The target is a peptidoglycan-binding protein from Gammaproteobacteria.

Target sequence: MEGLIIDVPRGVTQIGALDVVTLNRGRRDGLLEGNVLAVIKTGETVRDRQTGEPLKIPDEAAGWLMVFRSYDRLSYGLVLKATRSLAVLDKVRNP

Starting minibinder sequence: MKYTRTYKSNATKEENEEIKKELYKNWNWAKPYLPEISSMDISAKGDHLYIEFTIEKPSDEVDKQIYKLAGMFEFLLEIMGFDPKMEKLPQ

Predicted structure:
Amino acid sequence: MEGLIIDVPRGVTQIGALDVVTLNRGRRDGLLEGNVLAVIKTGETVRDRQTGEPLKIPDEAAGWLMVFRSYDRLSYGLVLKATRSLAVLDKVRNP
Amino acid sequence: MKYTRTYKSNATKEENEEIKKELYKNWNWAKPYLPEISSMDISAKGDHLYIEFTIEKPSDEVDKQIYKLAGMFEFLLEIMGFDPKMEKLPQ
């Protein structure tokens, strides 16, 4: 399962521990209440100047959240830990 | 030390028991990540809900944690269809 953070309460400019987030995945995607997800900062693809081949900078886990409410296509999560500021459009996936 | 939050809402006595179950469920999921908060105790009397957090060492960080966690609980109660109104502030 892979999804995105799509919303936060008004007034939140940087998402951190114990903030509530909205996810664009829900029960139909296999998310259940109590599930813990990793929040992922997507690495960029860059070009190797010597070979011209694309190189993928690895994705990096930046936090963890727990799903506390899951609907058919949408869920709410509570951020449990963040090693960096999280943001709307950050990926979430199974650890 | 203890931090108490008191809420009055439109929930019935039976609904407050369901609220307690839901809040304890979420607390149990979150507590491994909140080691500075020793415990949470919830009681319901009439149309009031009392949430008490026990902490060993007060700090600005723990105050922020309790504030944010209480905010998540208020949000959860609202999406469950209740209208929690806080009546007493923590000391």

All structures and binding outcomes described here come from computational prediction, and none has been measured.

Round 1 makes the edit W29L in the binder's first helix, where the tryptophan lies against target E33, G34 and M66. Predicted affinity increases, and this design becomes the baseline, the best so far and the one on which further edits are made. The leucine keeps E33 and M66 and trades G34 for target F68, while binder K68 loses a hydrogen bond to the backbone of target A17. A smaller hydrophobic side chain may settle more easily against the nonpolar patch formed by M66 and F68.

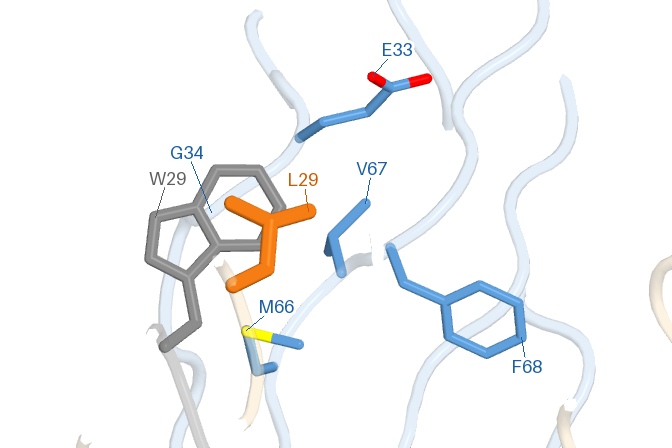
W29L with target E33, G34, M66 and F68, showing the old side chain in gray, the new one in orange and target residues in blue. Here and below, any dashes link polar atoms that lie close in one sampled model; the description keeps to bonds found in a majority of the models.

Round 2 tries K68N in the second helix. The lysine rests against target L18 and forms a salt bridge with target D19. The design ranks far lower, and the baseline stays. Asparagine still touches L18, but it is short and neutral and the salt bridge is gone, which is likely a large part of the cost.

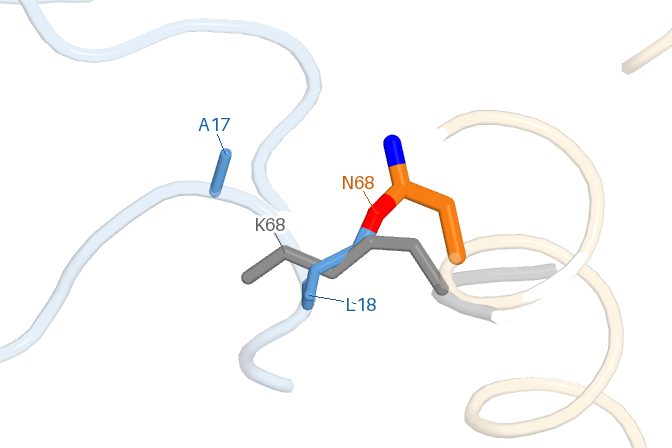
K68N near target A17 and L18, with the old binder superimposed on the new pose.

Round 3 combines N16Q/A30L/F75Y. Binder N16 has no lasting contact with the target, A30 only grazes target M66 and L78, and F75 sits among target P9, V20, F68 and Y76. The combination ranks higher, and all three edits enter the baseline. Q16 stays out of the interface, L30 now presses against M66 and L78, and Y75 keeps the old ring's neighbours except F68. Filling the space over a hydrophobic patch with leucine is a plausible source of the gain, but this round cannot separate the edits.

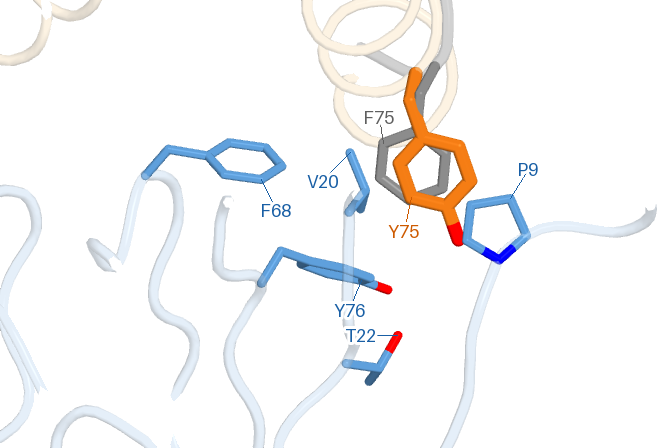
F75Y among target P9, V20, T22, F68 and Y76.

Round 4 tests D47N/Q65M/Y75F. Binder D47 is in a loop outside the interface, Q65 touches target L18, and Y75 meets target P9, V20 and Y76. Predicted affinity is about the same, and none of the edits is kept. N47 makes no steady contact, M65 stays on L18, and F75 exchanges P9 for target F68. Unless the edits offset one another, either aromatic ring serves at position 75 and the tyrosine hydroxyl adds little.

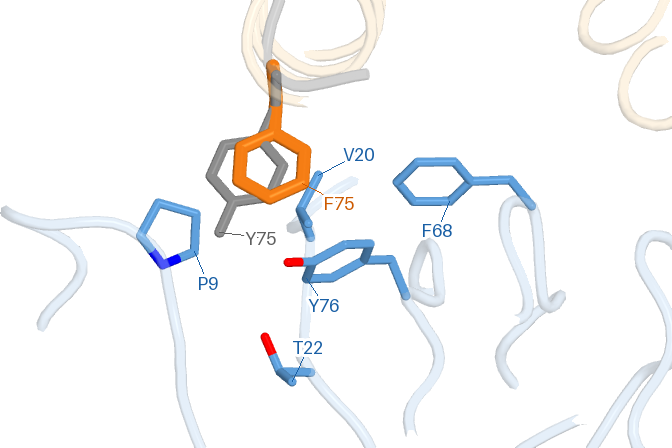
Y75F with target P9, V20, F68 and Y76.

Round 5 takes Q65M alone, replacing the second-helix glutamine that leans on target L18. The design ranks about level with the baseline, which keeps Q65. Methionine touches the same leucine and finds no new partner, so a more hydrophobic side chain seems to bring no advantage here.

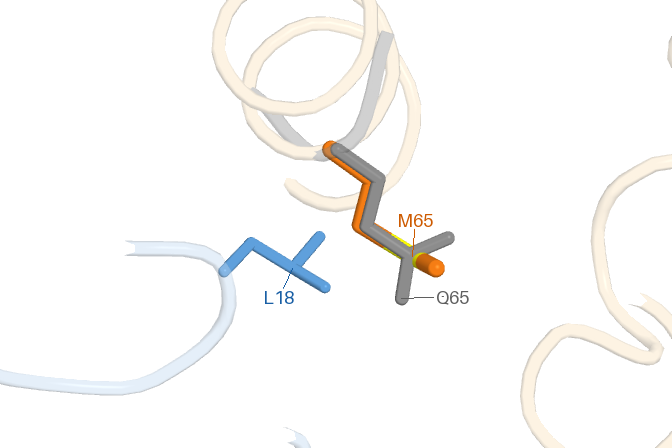
Q65M beside target L18.

Round 6 makes M72T, also in the second helix, where the methionine reaches target V20, F68 and L78. Predicted affinity decreases sharply, and M72 stays. Threonine retains V20 and L78 and adds a hydrogen bond to the backbone of target L18. However, it no longer reaches F68, and binder L76 loses its contact with target R69. The likely reading is that this hydrophobic cluster needs a long nonpolar side chain, for which a hydrogen bond is a poor substitute.

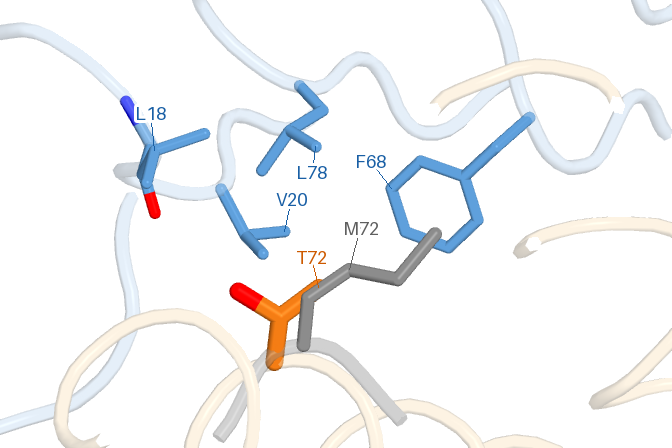
M72T with target L18, V20, F68 and L78.

Round 7 introduces Y67K at a second-helix position with no steady target contact. The ranking is essentially unchanged, and the edit is not carried forward. The lysine does not engage the target either, which probably explains why swapping an aromatic ring for a positive charge matters so little.

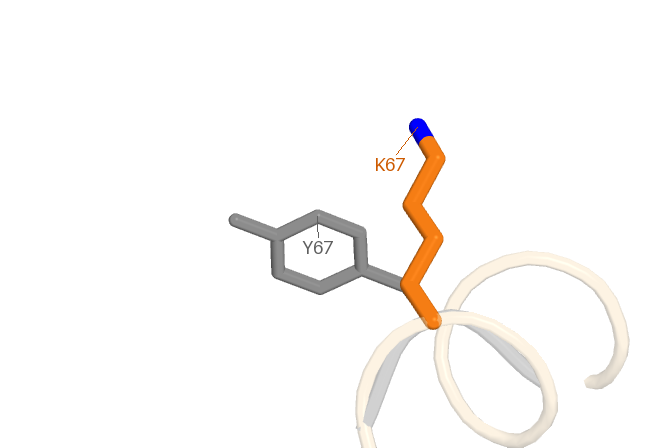
Y67K, with no target residue near enough to be shown.

Round 8 tries K68Q. In the current baseline, the binder's lysine touches target L18, pairs with D19 and again hydrogen-bonds to the backbone of A17. The variant ranks lower and is dropped. Glutamine preserves the L18 contact and the hydrogen bond, but not the salt bridge. Both neutral replacements at this position lose ground, which points to the charge pair with D19. Glutamine may cost less than asparagine because it is long enough to reach A17.

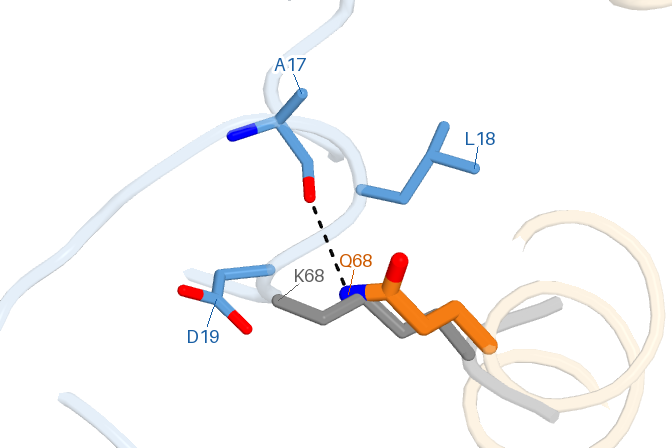
K68Q next to target A17, L18 and D19.

Round 9 makes Y75L, replacing the ring that contacts target P9, V20 and Y76. Predicted affinity decreases, so the tyrosine remains. Leucine holds on to V20 and Y76, but reaches neither P9, as tyrosine does, nor target F68, as phenylalanine does. Binder L76 also comes away from target R69. The site appears to favor the breadth of an aromatic ring over hydrophobicity alone.

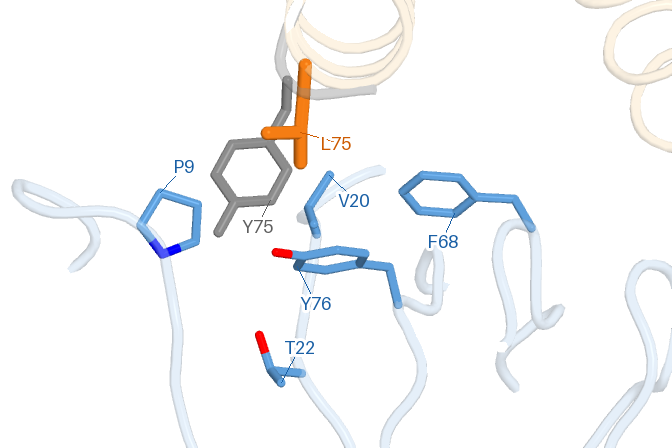
Y75L among target P9, V20, F68 and Y76.

Round 10 tests L76E, at a binder leucine that lies against target F68 and R69. The result ranks far below the baseline and is discarded. The glutamate still touches F68 and even forms a salt bridge with R69. Stripping water from a carboxylate beside a phenyl ring probably costs more than the charge pair returns, so a nearby arginine is not reason enough to replace a hydrophobic residue with an acid.

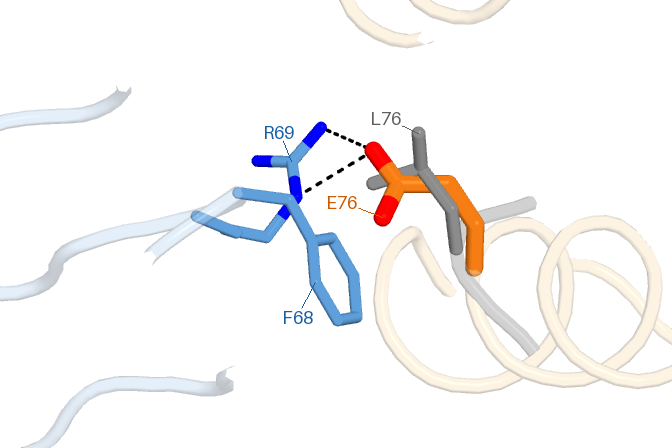
L76E facing target F68 and R69.

Round 11 combines L34F/L76S/M80A. Binder L34, in a loop, touches target L18, while L76 contacts target F68 and R69, and M80 only brushes R69. Predicted affinity decreases, and the baseline holds. F34 remains on L18, S76 hydrogen-bonds to R69 but gives up F68, and A80 has only a marginal contact with R69. Losing nonpolar contact at position 76 would agree with round 10, although any of the three edits could contribute.

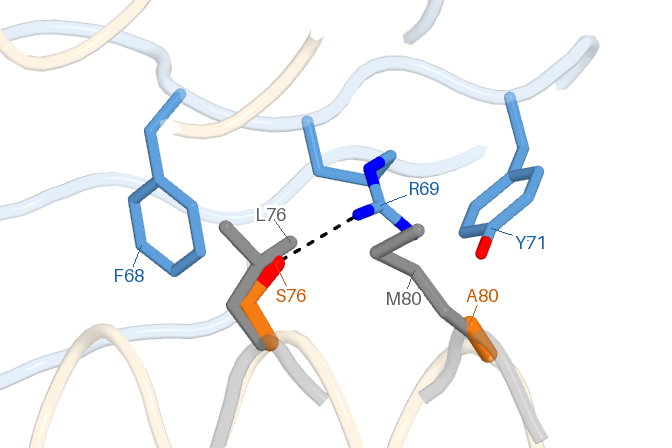
L76S and M80A with target F68, R69 and Y71.

Round 12 makes the single edit M80N, at the second-helix methionine that just reaches target R69. The design ranks much lower, and M80 is retained. Asparagine touches R69 as lightly as methionine does, so the position's own contacts do not explain the drop. Elsewhere, binder L29 loses a contact it has by now made with target G34, and binder L76 loses R69. The methionine may help to set how the two helices sit on the target.

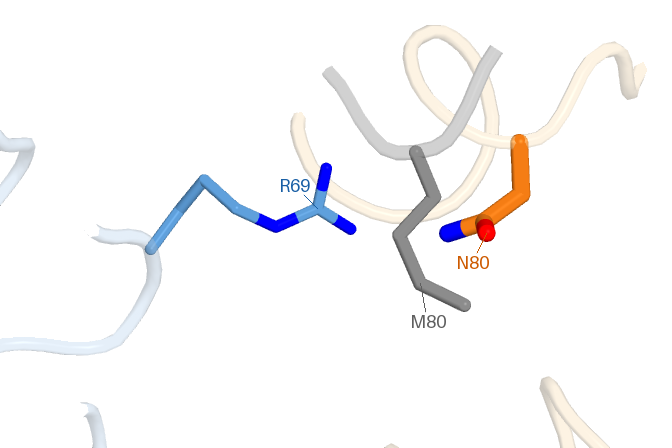
M80N near target R69, with the old binder overlaid on the new pose.

Round 13 tries L49V in the binder's third strand, where the leucine has no persistent contact with the target. Predicted affinity increases, and V49 joins the baseline. The valine is also outside the interface, but binder M80 now makes a full contact with target R69. Valine is smaller and well suited to strands, so it may adjust the binder's internal packing and with it the seating of the second helix. No direct contact confirms this.

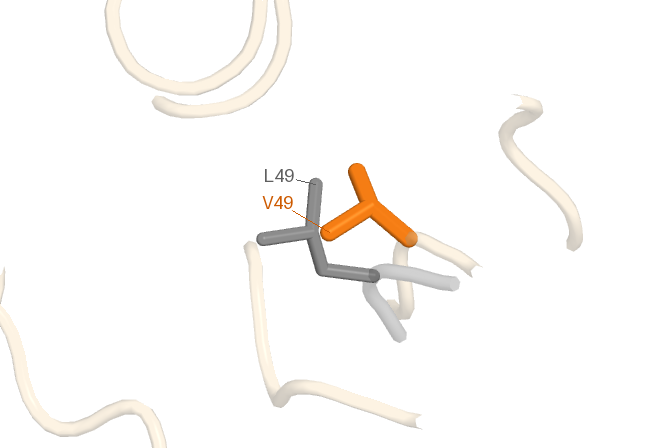
L49V, with no target residue close enough to appear.

Round 14 makes E22T in the first helix. The glutamate forms a salt bridge with target R69 but also lies near the like charge of target E33. There is no appreciable change in predicted affinity, and the baseline keeps E22. Threonine has no steady target contact, so an attraction and a repulsion disappear together and may roughly cancel.

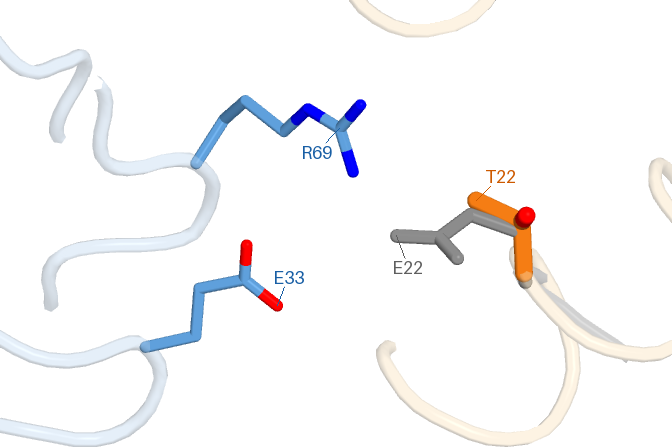
E22T with target E33 and R69.

Round 15 tests I42V, at a second-strand isoleucine that does not engage the target. The variant ranks about the same and is not adopted. The valine likewise stays off the interface. Binder E22 is no longer close to target E33, but easing that repulsion brings no evident benefit.

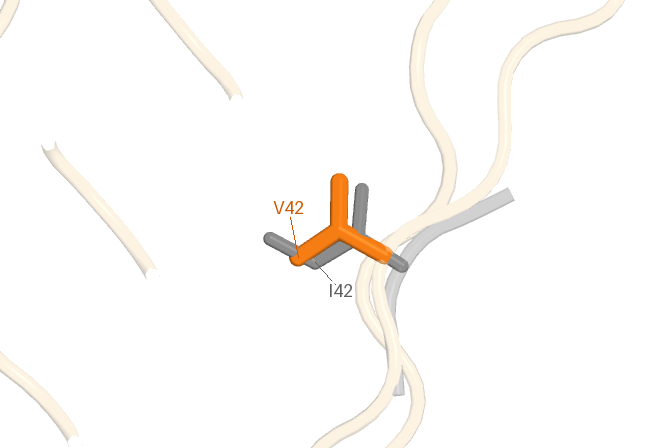
I42V, with no target residue within drawing distance.

Round 16 makes M80W, replacing the methionine that now rests against target R69. A large decrease in predicted affinity follows, and the baseline is unchanged. Tryptophan contacts R69 itself, but binder L76 and I79 both lose that residue, as if the bulky ring crowds them away from it. Together with the asparagine result, and less directly the alanine one, this suggests that position 80 suits a flexible nonpolar side chain of moderate size.

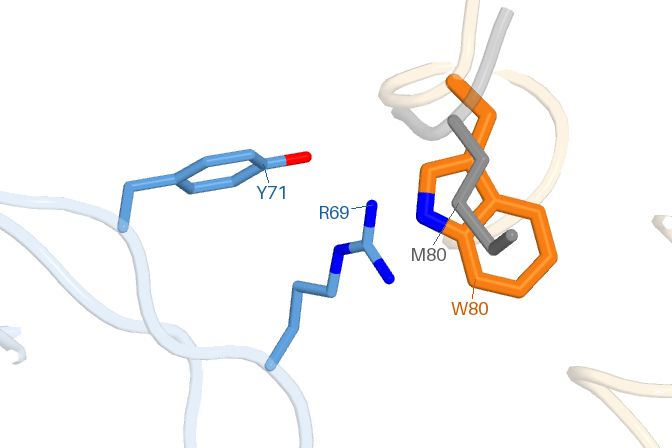
M80W beside target R69 and Y71.

Round 17 combines L29W/M72F/Y75F. In the baseline, L29 touches target G34 and M66, M72 spans target V20, F68 and L78, and Y75 meets target P9, V20 and Y76. The design ranks far lower, and the edits are set aside. W29 adds target E33, F72 loses V20, and F75 swaps P9 for F68. Binder K25 also stops lying against E33, and binder L76 and M80 both leave target R69. Y75F appears tolerated in round 4, whereas W29 reverses the gain of round 1 and a rigid ring at position 72 may fit less well than methionine. Extra bulk at those two positions could displace the helices, though their shares of the loss are unknown.

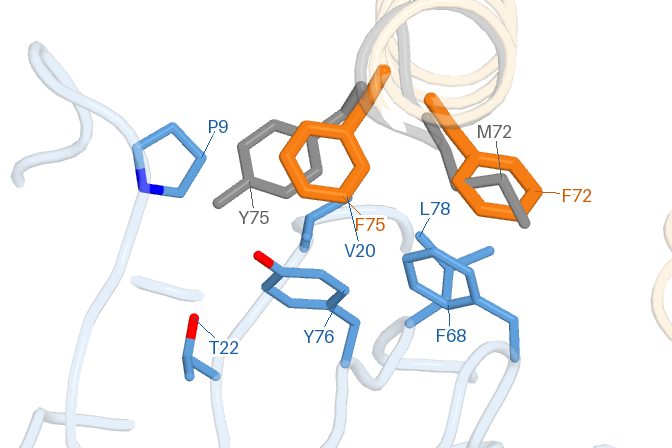
Y75F and M72F with target P9, V20, F68, Y76 and L78.

The best design overall is the baseline set in round 13, which carries N16Q/W29L/A30L/L49V/F75Y. It ranks far higher than the starting design, and its interface is predicted with confidence.

Final sequence: MKYTRTYKSNATKEEQEEIKKELYKNWNLLKPYLPEISSMDISAKGDHVYIEFTIEKPSDEVDKQIYKLAGMFEYLLEIMGFDPKMEKLPQ

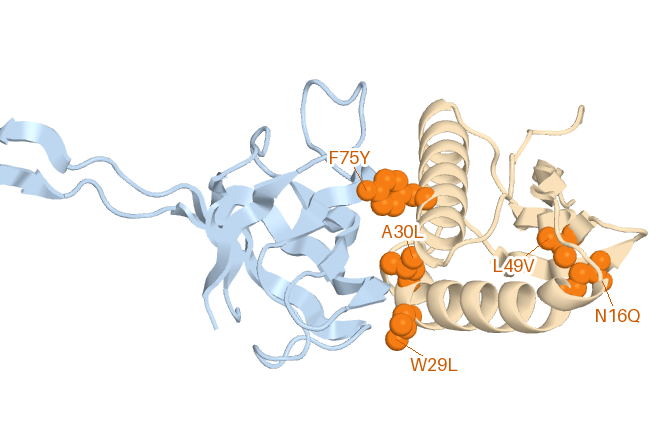
The final complex, with the target in pale blue, the binder in pale orange and the side chains that differ from the start as orange spheres.

The predictions favor a binder that covers the target's hydrophobic strand surface, around V20, M66, F68, Y76 and L78, with well-fitted nonpolar side chains from two helices. On the binder's second helix, that means a long, flexible methionine at 72, an aromatic ring at 75 (tyrosine or, apparently, phenylalanine), leucine at 76 and methionine at 80. On the first helix, leucine is preferred to tryptophan at 29. Leucine at 30 adds contact with target M66 and L78, although it is never tested alone.

Beside this patch, the predictions favor a long, positively charged side chain at binder position 68 to pair with target D19. Binder positions 22, 42, 65 and 67 tolerate the replacements tried, while valine at 49 shows that an edit outside the interface can raise predicted affinity. Binder K25, Y33, L34 and I79 also contact the target, but no round isolates their contributions.

The edits to avoid, by these predictions, are those that neutralize binder K68, shorten M72 to a polar residue, remove the ring at 75, put an acid at 76, or make position 80 polar or bulky. In every round where a new hydrogen bond or salt bridge comes at the price of a hydrophobic side chain facing target F68, predicted affinity decreases.